User: The target is the methanogenesis regulatory histidine kinase FilI from Methanothrix harundinacea.

Target sequence: RDRLLSASAAASYSLLVNYDIDQIIIDVLQLLGEAVEADRAYIFENQTVDGEVLMSQRYEWTKGEVEPQINNPVLQSLPYHPDSSTFYEIISRGRPYVGLVKDLPESERAYLAPQGIVSILIVPIFVEDRLWGFIGFDDCHRERFWSNGEISVLQVAAGSIGGAFIR

Starting nanobody: DVQLVESGGGLVQPGGSLRLSCAASGFTFSRYAVGWFRQAPGKEREFIGAISGSGGSTYYAVSEKGRFTISRDNSKNTLYLQMNSLRPEDTAVYYCAASYYWTDSYDYDYWGQGTLVTVSS

Folding the sequences together gives this model.
Amino acid sequence: RDRLLSASAAASYSLLVNYDIDQIIIDVLQLLGEAVEADRAYIFENQTVDGEVLMSQRYEWTKGEVEPQINNPVLQSLPYHPDSSTFYEIISRGRPYVGLVKDLPESERAYLAPQGIVSILIVPIFVEDRLWGFIGFDDCHRERFWSNGEISVLQVAAGSIGGAFIR
Amino acid sequence: DVQLVESGGGLVQPGGSLRLSCAASGFTFSRYAVGWFRQAPGKEREFIGAISGSGGSTYYAVSEKGRFTISRDNSKNTLYLQMNSLRPEDTAVYYCAASYYWTDSYDYDYWGQGTLVTVSS
């Protein structure tokens, strides 16, 4: 908990004082991912094409031998499928998405299980009242529950990341 | 039509035990994660713990370690909280809550009205 608060403060400061956004975001993902003891930390960015919102993975940090997903073409221009999945409805309203992959609907398991994810935490990133994307954390080994304290700190960090993307 | 109704609260002496129940109706209980919260007078609502829709995974707040046990019976649409070794600081209104996804402790979709537990000599 103290590790996560310290990591969030350091991440927010780095985002404020540095302008090389790509490298700083990767460093922030490592800092936060290590503090919450995740196996992956990543950022997806939304884009609108012909009125449809699509998500694409832009940044990733992985712990040790965990399989990276940054080069997985399935995670580029991926639709949210709002008619068959409630994921978009949850995060577009500003709520974190927290789940055990085995307990999720099939539509969501289809994208998460092949990545080896056991437990997932997603925190939305808003820029100017729009869902810009999200930051995500995976546990690929345990049916981990993400505490409200961890989630609250990461929501603040997501706000700092959104602020950096405005600049 | 969604209802969550807690029962089993009451007055208990320190060191005693209580079992709270939460009866659910109006939704598919087994698809929802369910949890227990409490609110002491003048304090913020506090997360106690949660159990996944299937019942395969549980999580407890660190402060409740070892004294409370959450379980569910999906055939009876009922969530339980077994509380042992009760202390006066456990005096609170206890709420059950449900979420369609395995979410954090404050964004649950449905809430019960609560049952009062008083721990006093």
């Amino acid at each position: 908990r103290d590790r996560l608060l310290s990591a969030s403060a350091a991440a927010s400061y780095s985002l404020l004082v540095n302008y090389d956004i790509d490298q700083i975001i990767i460093d922030v993902l490592q800092l936060l991912g290590e503090a919450v003891e995740a196996d992956r930390a990543y950022i997806f960015e939304n884009q609108t094409v012909d009125g449809e919102v699509l998500m694409s993975q832009r940044y990733e940090w992985t712990k040790g031998e965990v399989e990276p997903q940054i080069n997985n073409p399935v995670l580029q221009s991926l639709p949210y499928h709002p008619d068959s999945s409630t994921f978009y409805e949850i995060i577009s309203r500003g709520r974190p998405y927290v789940g055990l992959v085995k307990d999720l609907p099939e539509s969501e398991r289809a994208y998460l299980a092949p990545q080896g994810i056991v437990s997932i935490l997603i925190v939305p990133i808003f820029v100017e009242d729009r869902l810009w994307g999200f930051i995500g954390f995976d546990d690929c080994h345990r049916e981990r529950f993400w505490s409200n304290g961890e989630i609250s700190v990461l929501q603040v960090a997501a706000g700092s990341i959104g602020g950096a993307f405005i600049r | 039509d969604v209802q969550l109704v807690e029962s089993g609260g009451g007055l208990v002496q320190p060191g005693g035990s209580l079992r709270l129940s939460c009866a659910a109706s109006g939704f598919t209980f087994s698809r929802y994660a369910v949890g227990w919260f409490r609110q002491a007078p003048g304090k913020e609502r506090e997360f106690i713990g949660a159990i996944s829709g299937s019942g395969g995974s549980t999580y407890y707040a660190v402060s409740e370690k070892g004294r409370f046990t959450i379980s569910r019976d999906n055939s009876k649409n009922t969530l339980y909280l077994q509380m042992n070794s009760l202390r006066p600081e456990d005096t609170a209104v206890y709420y059950c809550a449900a979420s369609y996804y395995w979410t954090d402790s404050y964004d649950y979709d449905y809430w019960g009205q609560g049952t009062l537990v008083t721990v006093s000599s």

Every structure here is a computed model, and every binding outcome is a prediction drawn from those models rather than a measurement.

What does A33T+S99D do to the nanobody?

Model: Predicted binding is unchanged and poor. CDR1 gains a hydroxyl and CDR3 a negative charge, but neither version settles into a reliable position on FilI. The starting design remains the reference.

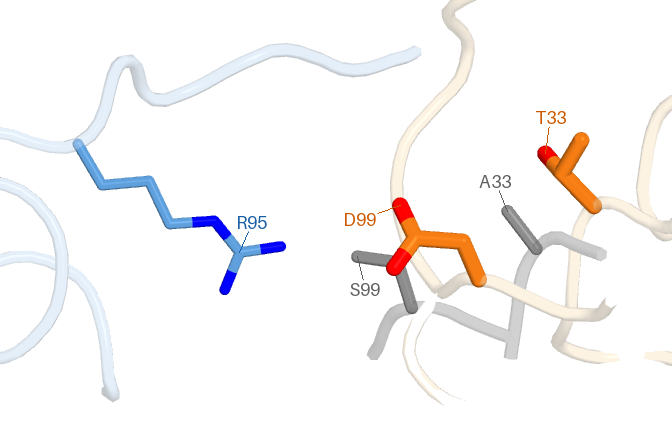
A33T+S99D with target Arg95, showing old side chains in gray, new ones in orange and the target in blue. The close-ups each come from a single predicted structure, whose polar contacts are dashed; a bond that most other predictions lack is treated as absent in the text.

User: What about G53T+S105Y?

Model: It is expected to make no difference. Threonine in CDR2 and an aromatic ring in CDR3 leave the placement uncertain, so the reference stays.

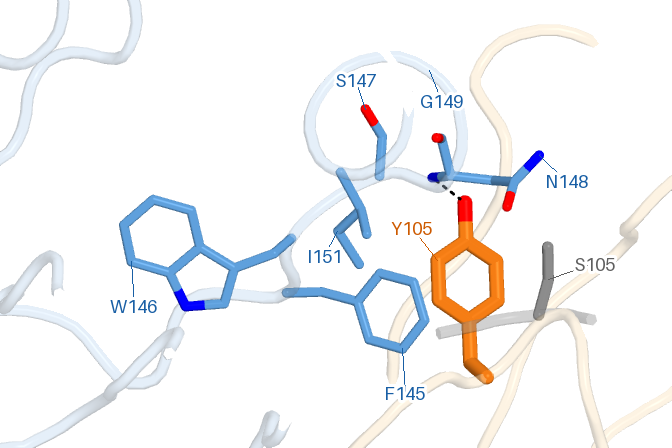
S105Y with target residues including Phe145, Asn148 and Ile151.

User: And S57R+S105L?

Model: Predicted binding is just as poor. A positive charge in CDR2 and a hydrophobic leucine in CDR3 yield no dependable interface, and neither is kept.

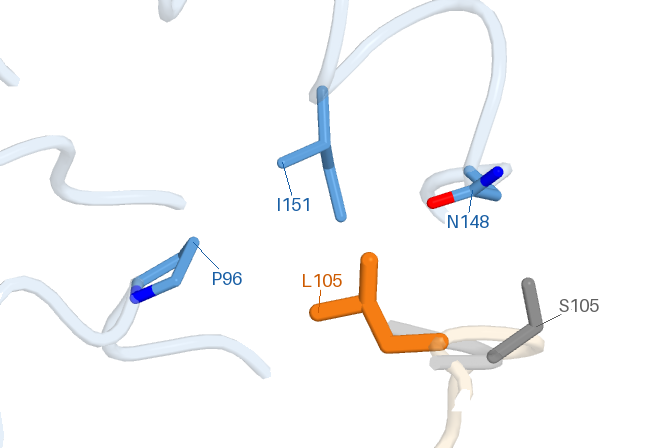
S105L with target Pro96, Asn148 and Ile151.

User: How does A33Y+G53T+S105Y+Y106S fare?

Model: This mutant is predicted to improve binding and becomes the reference. Since G53T+S105Y alone has no effect, A33Y or Y106S probably contributes, perhaps together with that pair. The placement is still too uncertain for contacts to explain the gain.

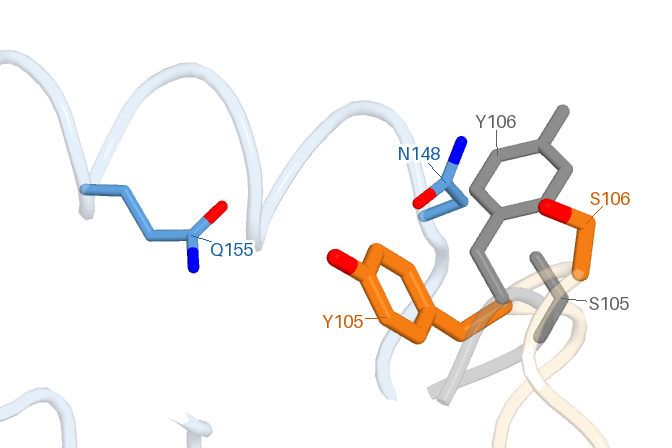
S105Y+Y106S with target Asn148 and Gln155.

User: What does Y33A+S57R do from there?

Model: It is expected to hurt, so the reference stands. The cause could be the ring lost from CDR1 or the arginine added to CDR2, and there is no trustworthy interface to distinguish them.

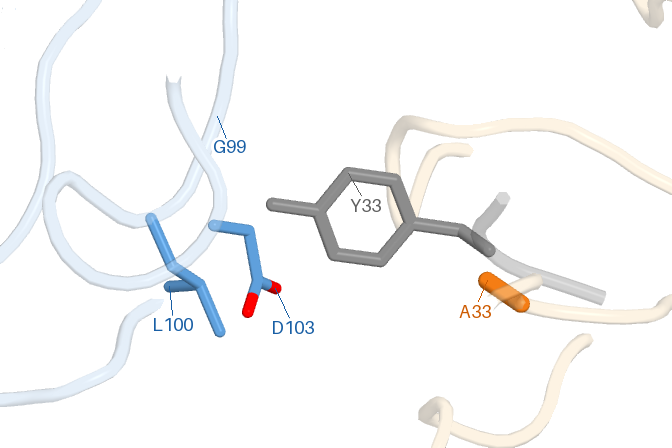
Y33A with target Gly99, Leu100 and Asp103.

User: And Y33A+S57R+S106Y?

Model: Predicted binding is slightly reduced, and the changes are dropped. This mutant differs from the previous one only by restoring binder Tyr106, so the milder loss suggests that tyrosine is useful there, although its contacts cannot be assigned.

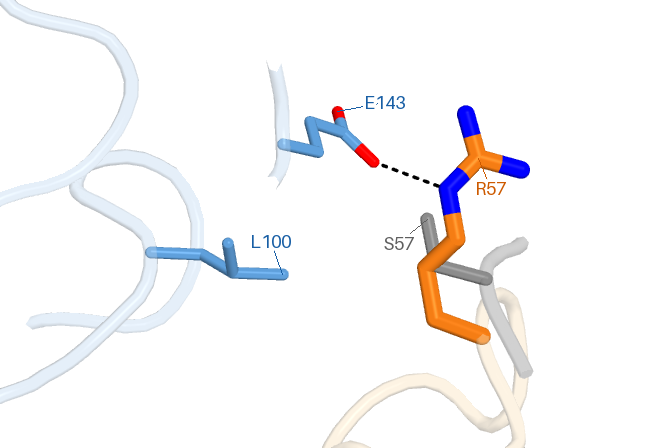
S57R with target Leu100 and Glu143.

User: What happens with T53H+D104K+D109W?

Model: The combination is predicted to impair binding and is not kept. It puts histidine in CDR2, reverses one negative charge in CDR3 and replaces another with a bulky ring. With the docking unresolved, no single change can be blamed.

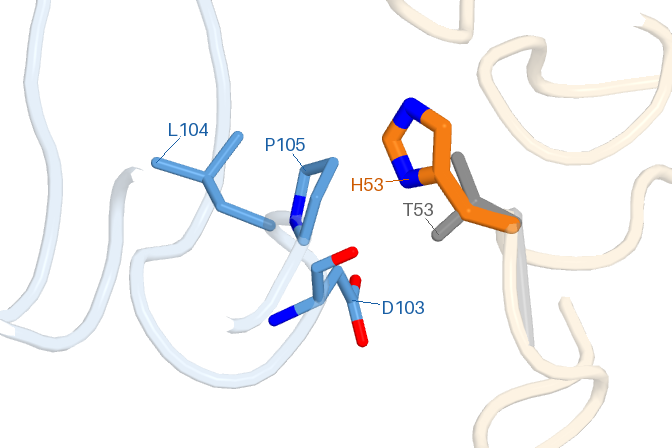
T53H with target Asp103, Leu104 and Pro105, the old binder overlaid on the new pose.

User: What about Y33A+S57Y+Y100R+S106Y?

Model: Predicted binding is greatly improved, and this becomes the reference. The nanobody now adopts a defined position. In CDR2, its Tyr57 lies against target Arg142, Glu143 and Arg144, whose long side chains offer a surface for a flat ring. In CDR3, Tyr106 rests on target Arg95 and Pro96 and hydrogen-bonds to the Pro96 backbone.

Binder Ala33 and Arg100 make no persistent contact with FilI. Comparison with Y33A+S57R+S106Y points to Tyr57, Arg100 or both as the source of the gain. Tyr57 touches the target, but Arg100 might act by shaping CDR3.

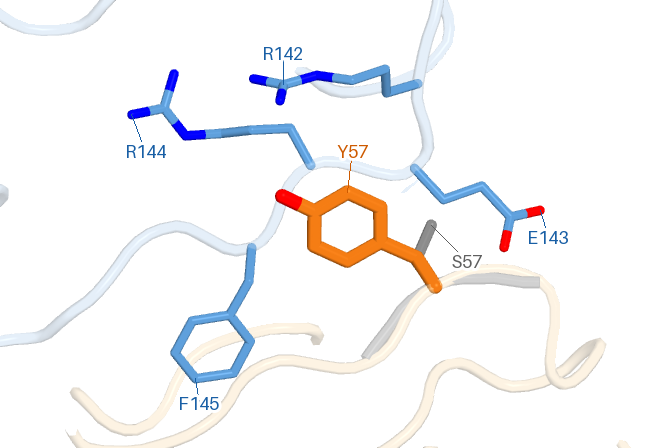
S57Y with target Arg142, Glu143, Arg144 and Phe145, the old binder overlaid on the new pose.

User: What does Y57T do by itself?

Model: It is predicted to be tolerated, with no clear gain, so the reference keeps Tyr57. Threonine loses the contacts with target Arg142 and Arg144 but still touches Glu143 and adds a hydrogen bond to it. Target Lys102 switches its hydrogen bond from binder Thr53 to Ser54, which lets go of target Glu143, and binder Trp102 loses its bond to the target Arg144 backbone. The ring appears dispensable here, perhaps because a small polar side chain compensates.

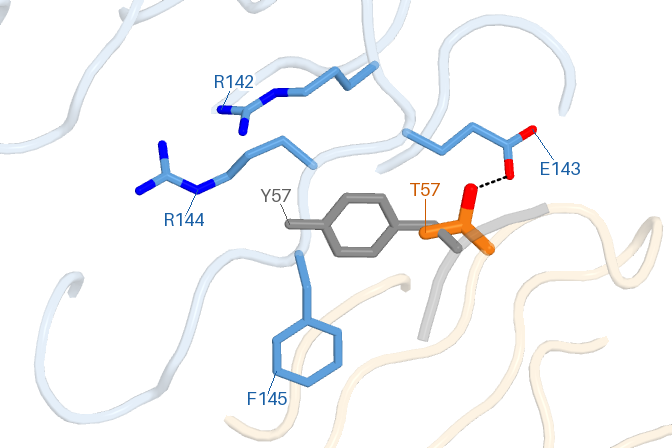
Y57T with target Arg142, Glu143, Arg144 and Phe145.

User: And Y57S+Y101L?

Model: This pair is predicted to be damaging, and the reference holds. Binder Ser57 touches only target Glu143, and the hydrogen bonds from binder Thr53 to target Lys102 and from binder Ser54 to target Glu143 disappear. In CDR3, Leu101 sits against target Ile90 and Val98, whereas tyrosine only grazes Val98. The added hydrophobic contact may not offset the loosened CDR2, or the leucine may itself shift the fit.

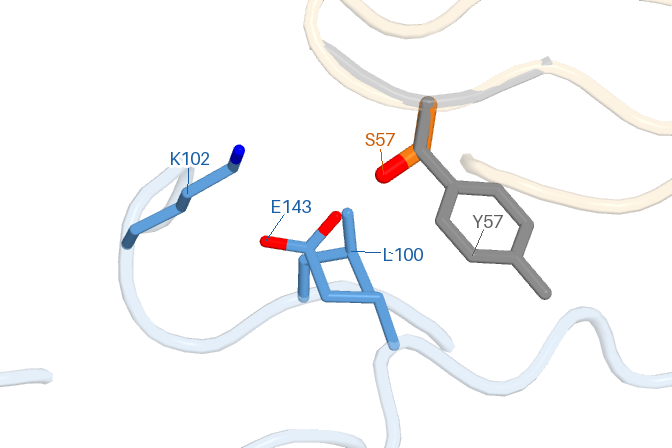
Y57S with target Leu100, Lys102 and Glu143, the old binder overlaid on the new pose.

User: How about V34M+Y57S+V62D?

Model: Predicted binding is essentially unchanged, so nothing is carried forward. Binder position 34 in CDR1 has no lasting target contact either way. Ser57 gives up the ring's broad contact but hydrogen-bonds to target Glu143, and framework Asp62 forms a salt bridge with target Arg1 where valine has no steady partner. Binder Ser52 and Ser54 lose their bonds to target Glu143, while Ser54 replaces Thr53 as the partner of target Lys102.

Ser57 is therefore acceptable in this setting. That casts suspicion on Leu101 in the previous mutant, though the new salt bridge could be masking a cost here.

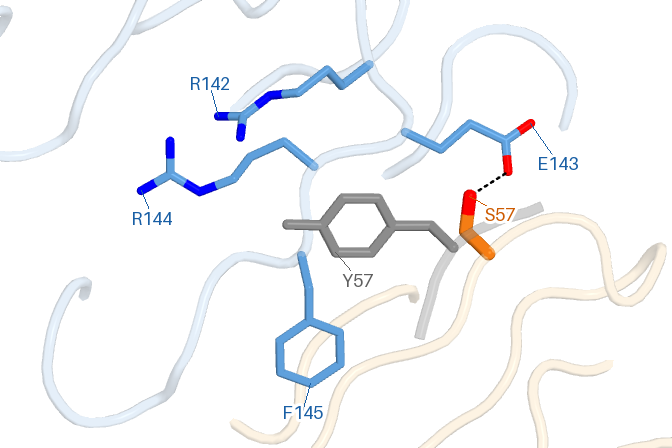
Y57S with target Arg142, Glu143, Arg144 and Phe145.

User: What does A33H+T53D do?

Model: It is predicted to be advantageous and becomes the reference. In CDR1, His33 hydrogen-bonds to target Asp103, which alanine's side chain cannot do. In CDR2, Asp53 trades threonine's hydrogen bonds with target Lys102 and Asp103 for a salt bridge with Lys102. It also sits near the negative target residues Asp103 and Glu143, but any repulsion seems to be outweighed.

Elsewhere, binder Tyr59 gains contact with target Ser147, and binder Tyr106 bonds to the target Val98 backbone. Bonds from binder Ser52 and Ser54 to target Glu143 are lost, as is that from binder Trp102 to the target Arg144 backbone. A better match to the charged patch plausibly explains the gain, but neither change can be credited alone.

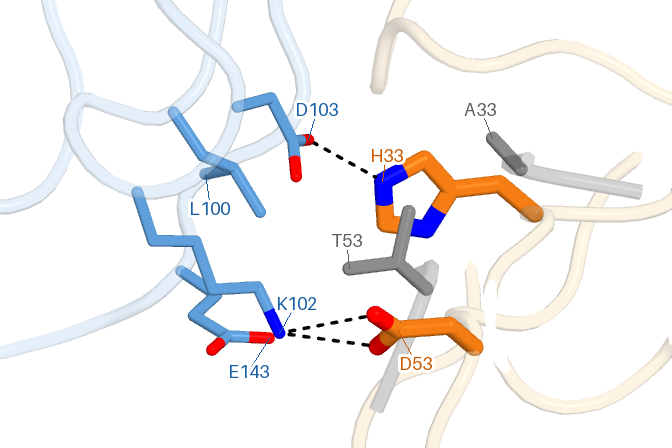
A33H+T53D with target Leu100, Lys102, Asp103 and Glu143.

User: And Y57W+Y59G?

Model: These CDR2 changes are expected to hurt and are not kept. Tryptophan covers target Arg142 and Glu143 much as tyrosine does. Binder Tyr59, however, lies against target Phe145 and Ser147, while glycine scarcely reaches Phe145. Losing that ring and making the backbone more flexible is the likelier cause, although a cost from tryptophan cannot be excluded.

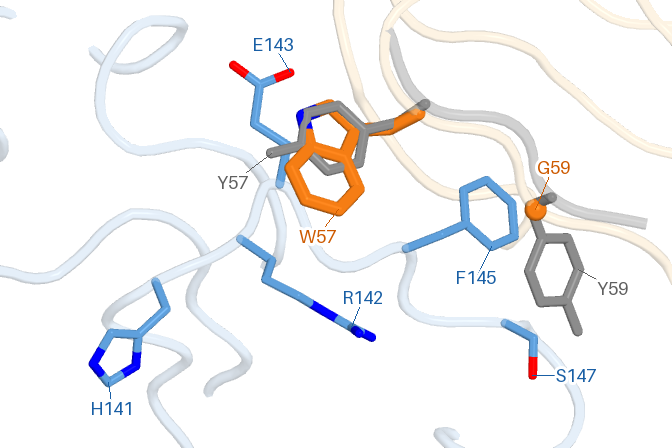
Y57W+Y59G with target residues including Arg142, Glu143, Phe145 and Ser147.

User: What about Y57H+Y59H+Y101K?

Model: Predicted binding is about the same, and the reference stays. Binder His57 loses target Arg142 but touches and hydrogen-bonds to Glu143. Binder His59 loses target Ser147 yet stays against Phe145, suggesting that a smaller ring can serve there. In CDR3, Lys101 only brushes target Val98, much like tyrosine, while Tyr106 exchanges its bond to the Val98 backbone for contact with target Pro96.

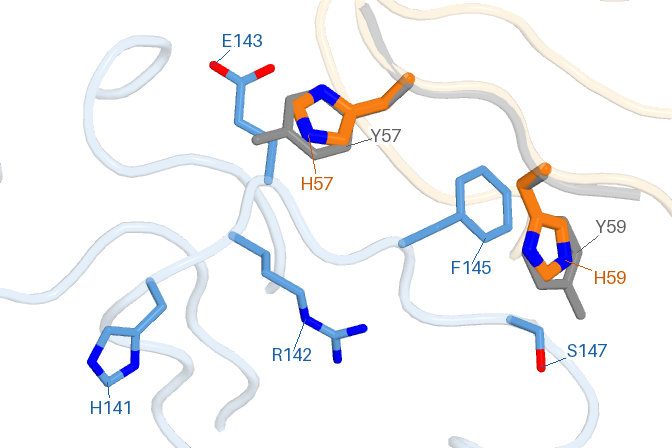
Y57H+Y59H with target residues including Arg142, Glu143, Phe145 and Ser147.

User: Which design is best overall?

Model: It is the reference produced by A33H+T53D, which differs from the start by A33H+G53D+S57Y+Y100R+S105Y. Its predicted binding is far better than the starting design's, and its interface is modeled with confidence.

Final nanobody: DVQLVESGGGLVQPGGSLRLSCAASGFTFSRYHVGWFRQAPGKEREFIGAISDSGGYTYYAVSEKGRFTISRDNSKNTLYLQMNSLRPEDTAVYYCAASRYWTDYYDYDYWGQGTLVTVSS

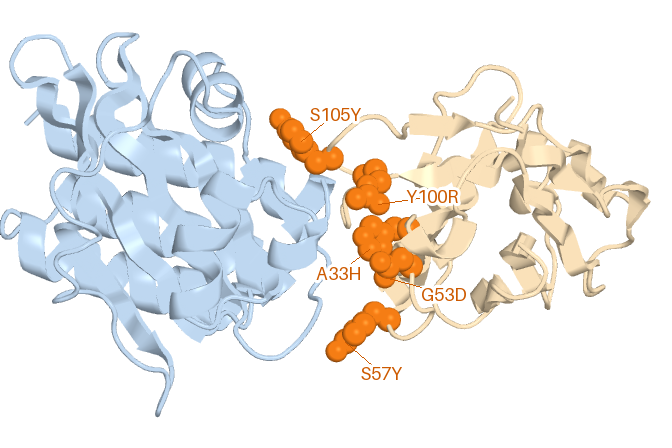
The whole final complex, with the target in pale blue, the binder in pale orange and side chains that differ from the start as orange spheres.

User: What does this target want from a binder?

Model: The predictions favor a CDR3 that combines aromatic packing with hydrogen bonds to the target backbone. Binder Trp102 covers target Leu100 and Phe145, binder Tyr105 meets target Pro96, Asn148 and Ile151, and binder Tyr106 bonds to the backbone of target Pro96 and Val98. Binder Trp102, Thr103 and Asp104 bond to the target backbone at Glu143, Trp146 and Asn148, respectively.

At the charged patch, they favor binder His33 and Asp53 together, facing target Asp103 and Lys102. Rings also appear to suit target Phe145, which contacts binder Tyr59 and framework Phe47. Binder position 57 is more permissive, accepting tyrosine or a smaller polar residue that hydrogen-bonds to target Glu143.

The binder changes to be wary of are glycine at 59, leucine at 101, arginine at 57 and T53H+D104K+D109W, though each predicted loss comes from a mutant with several changes.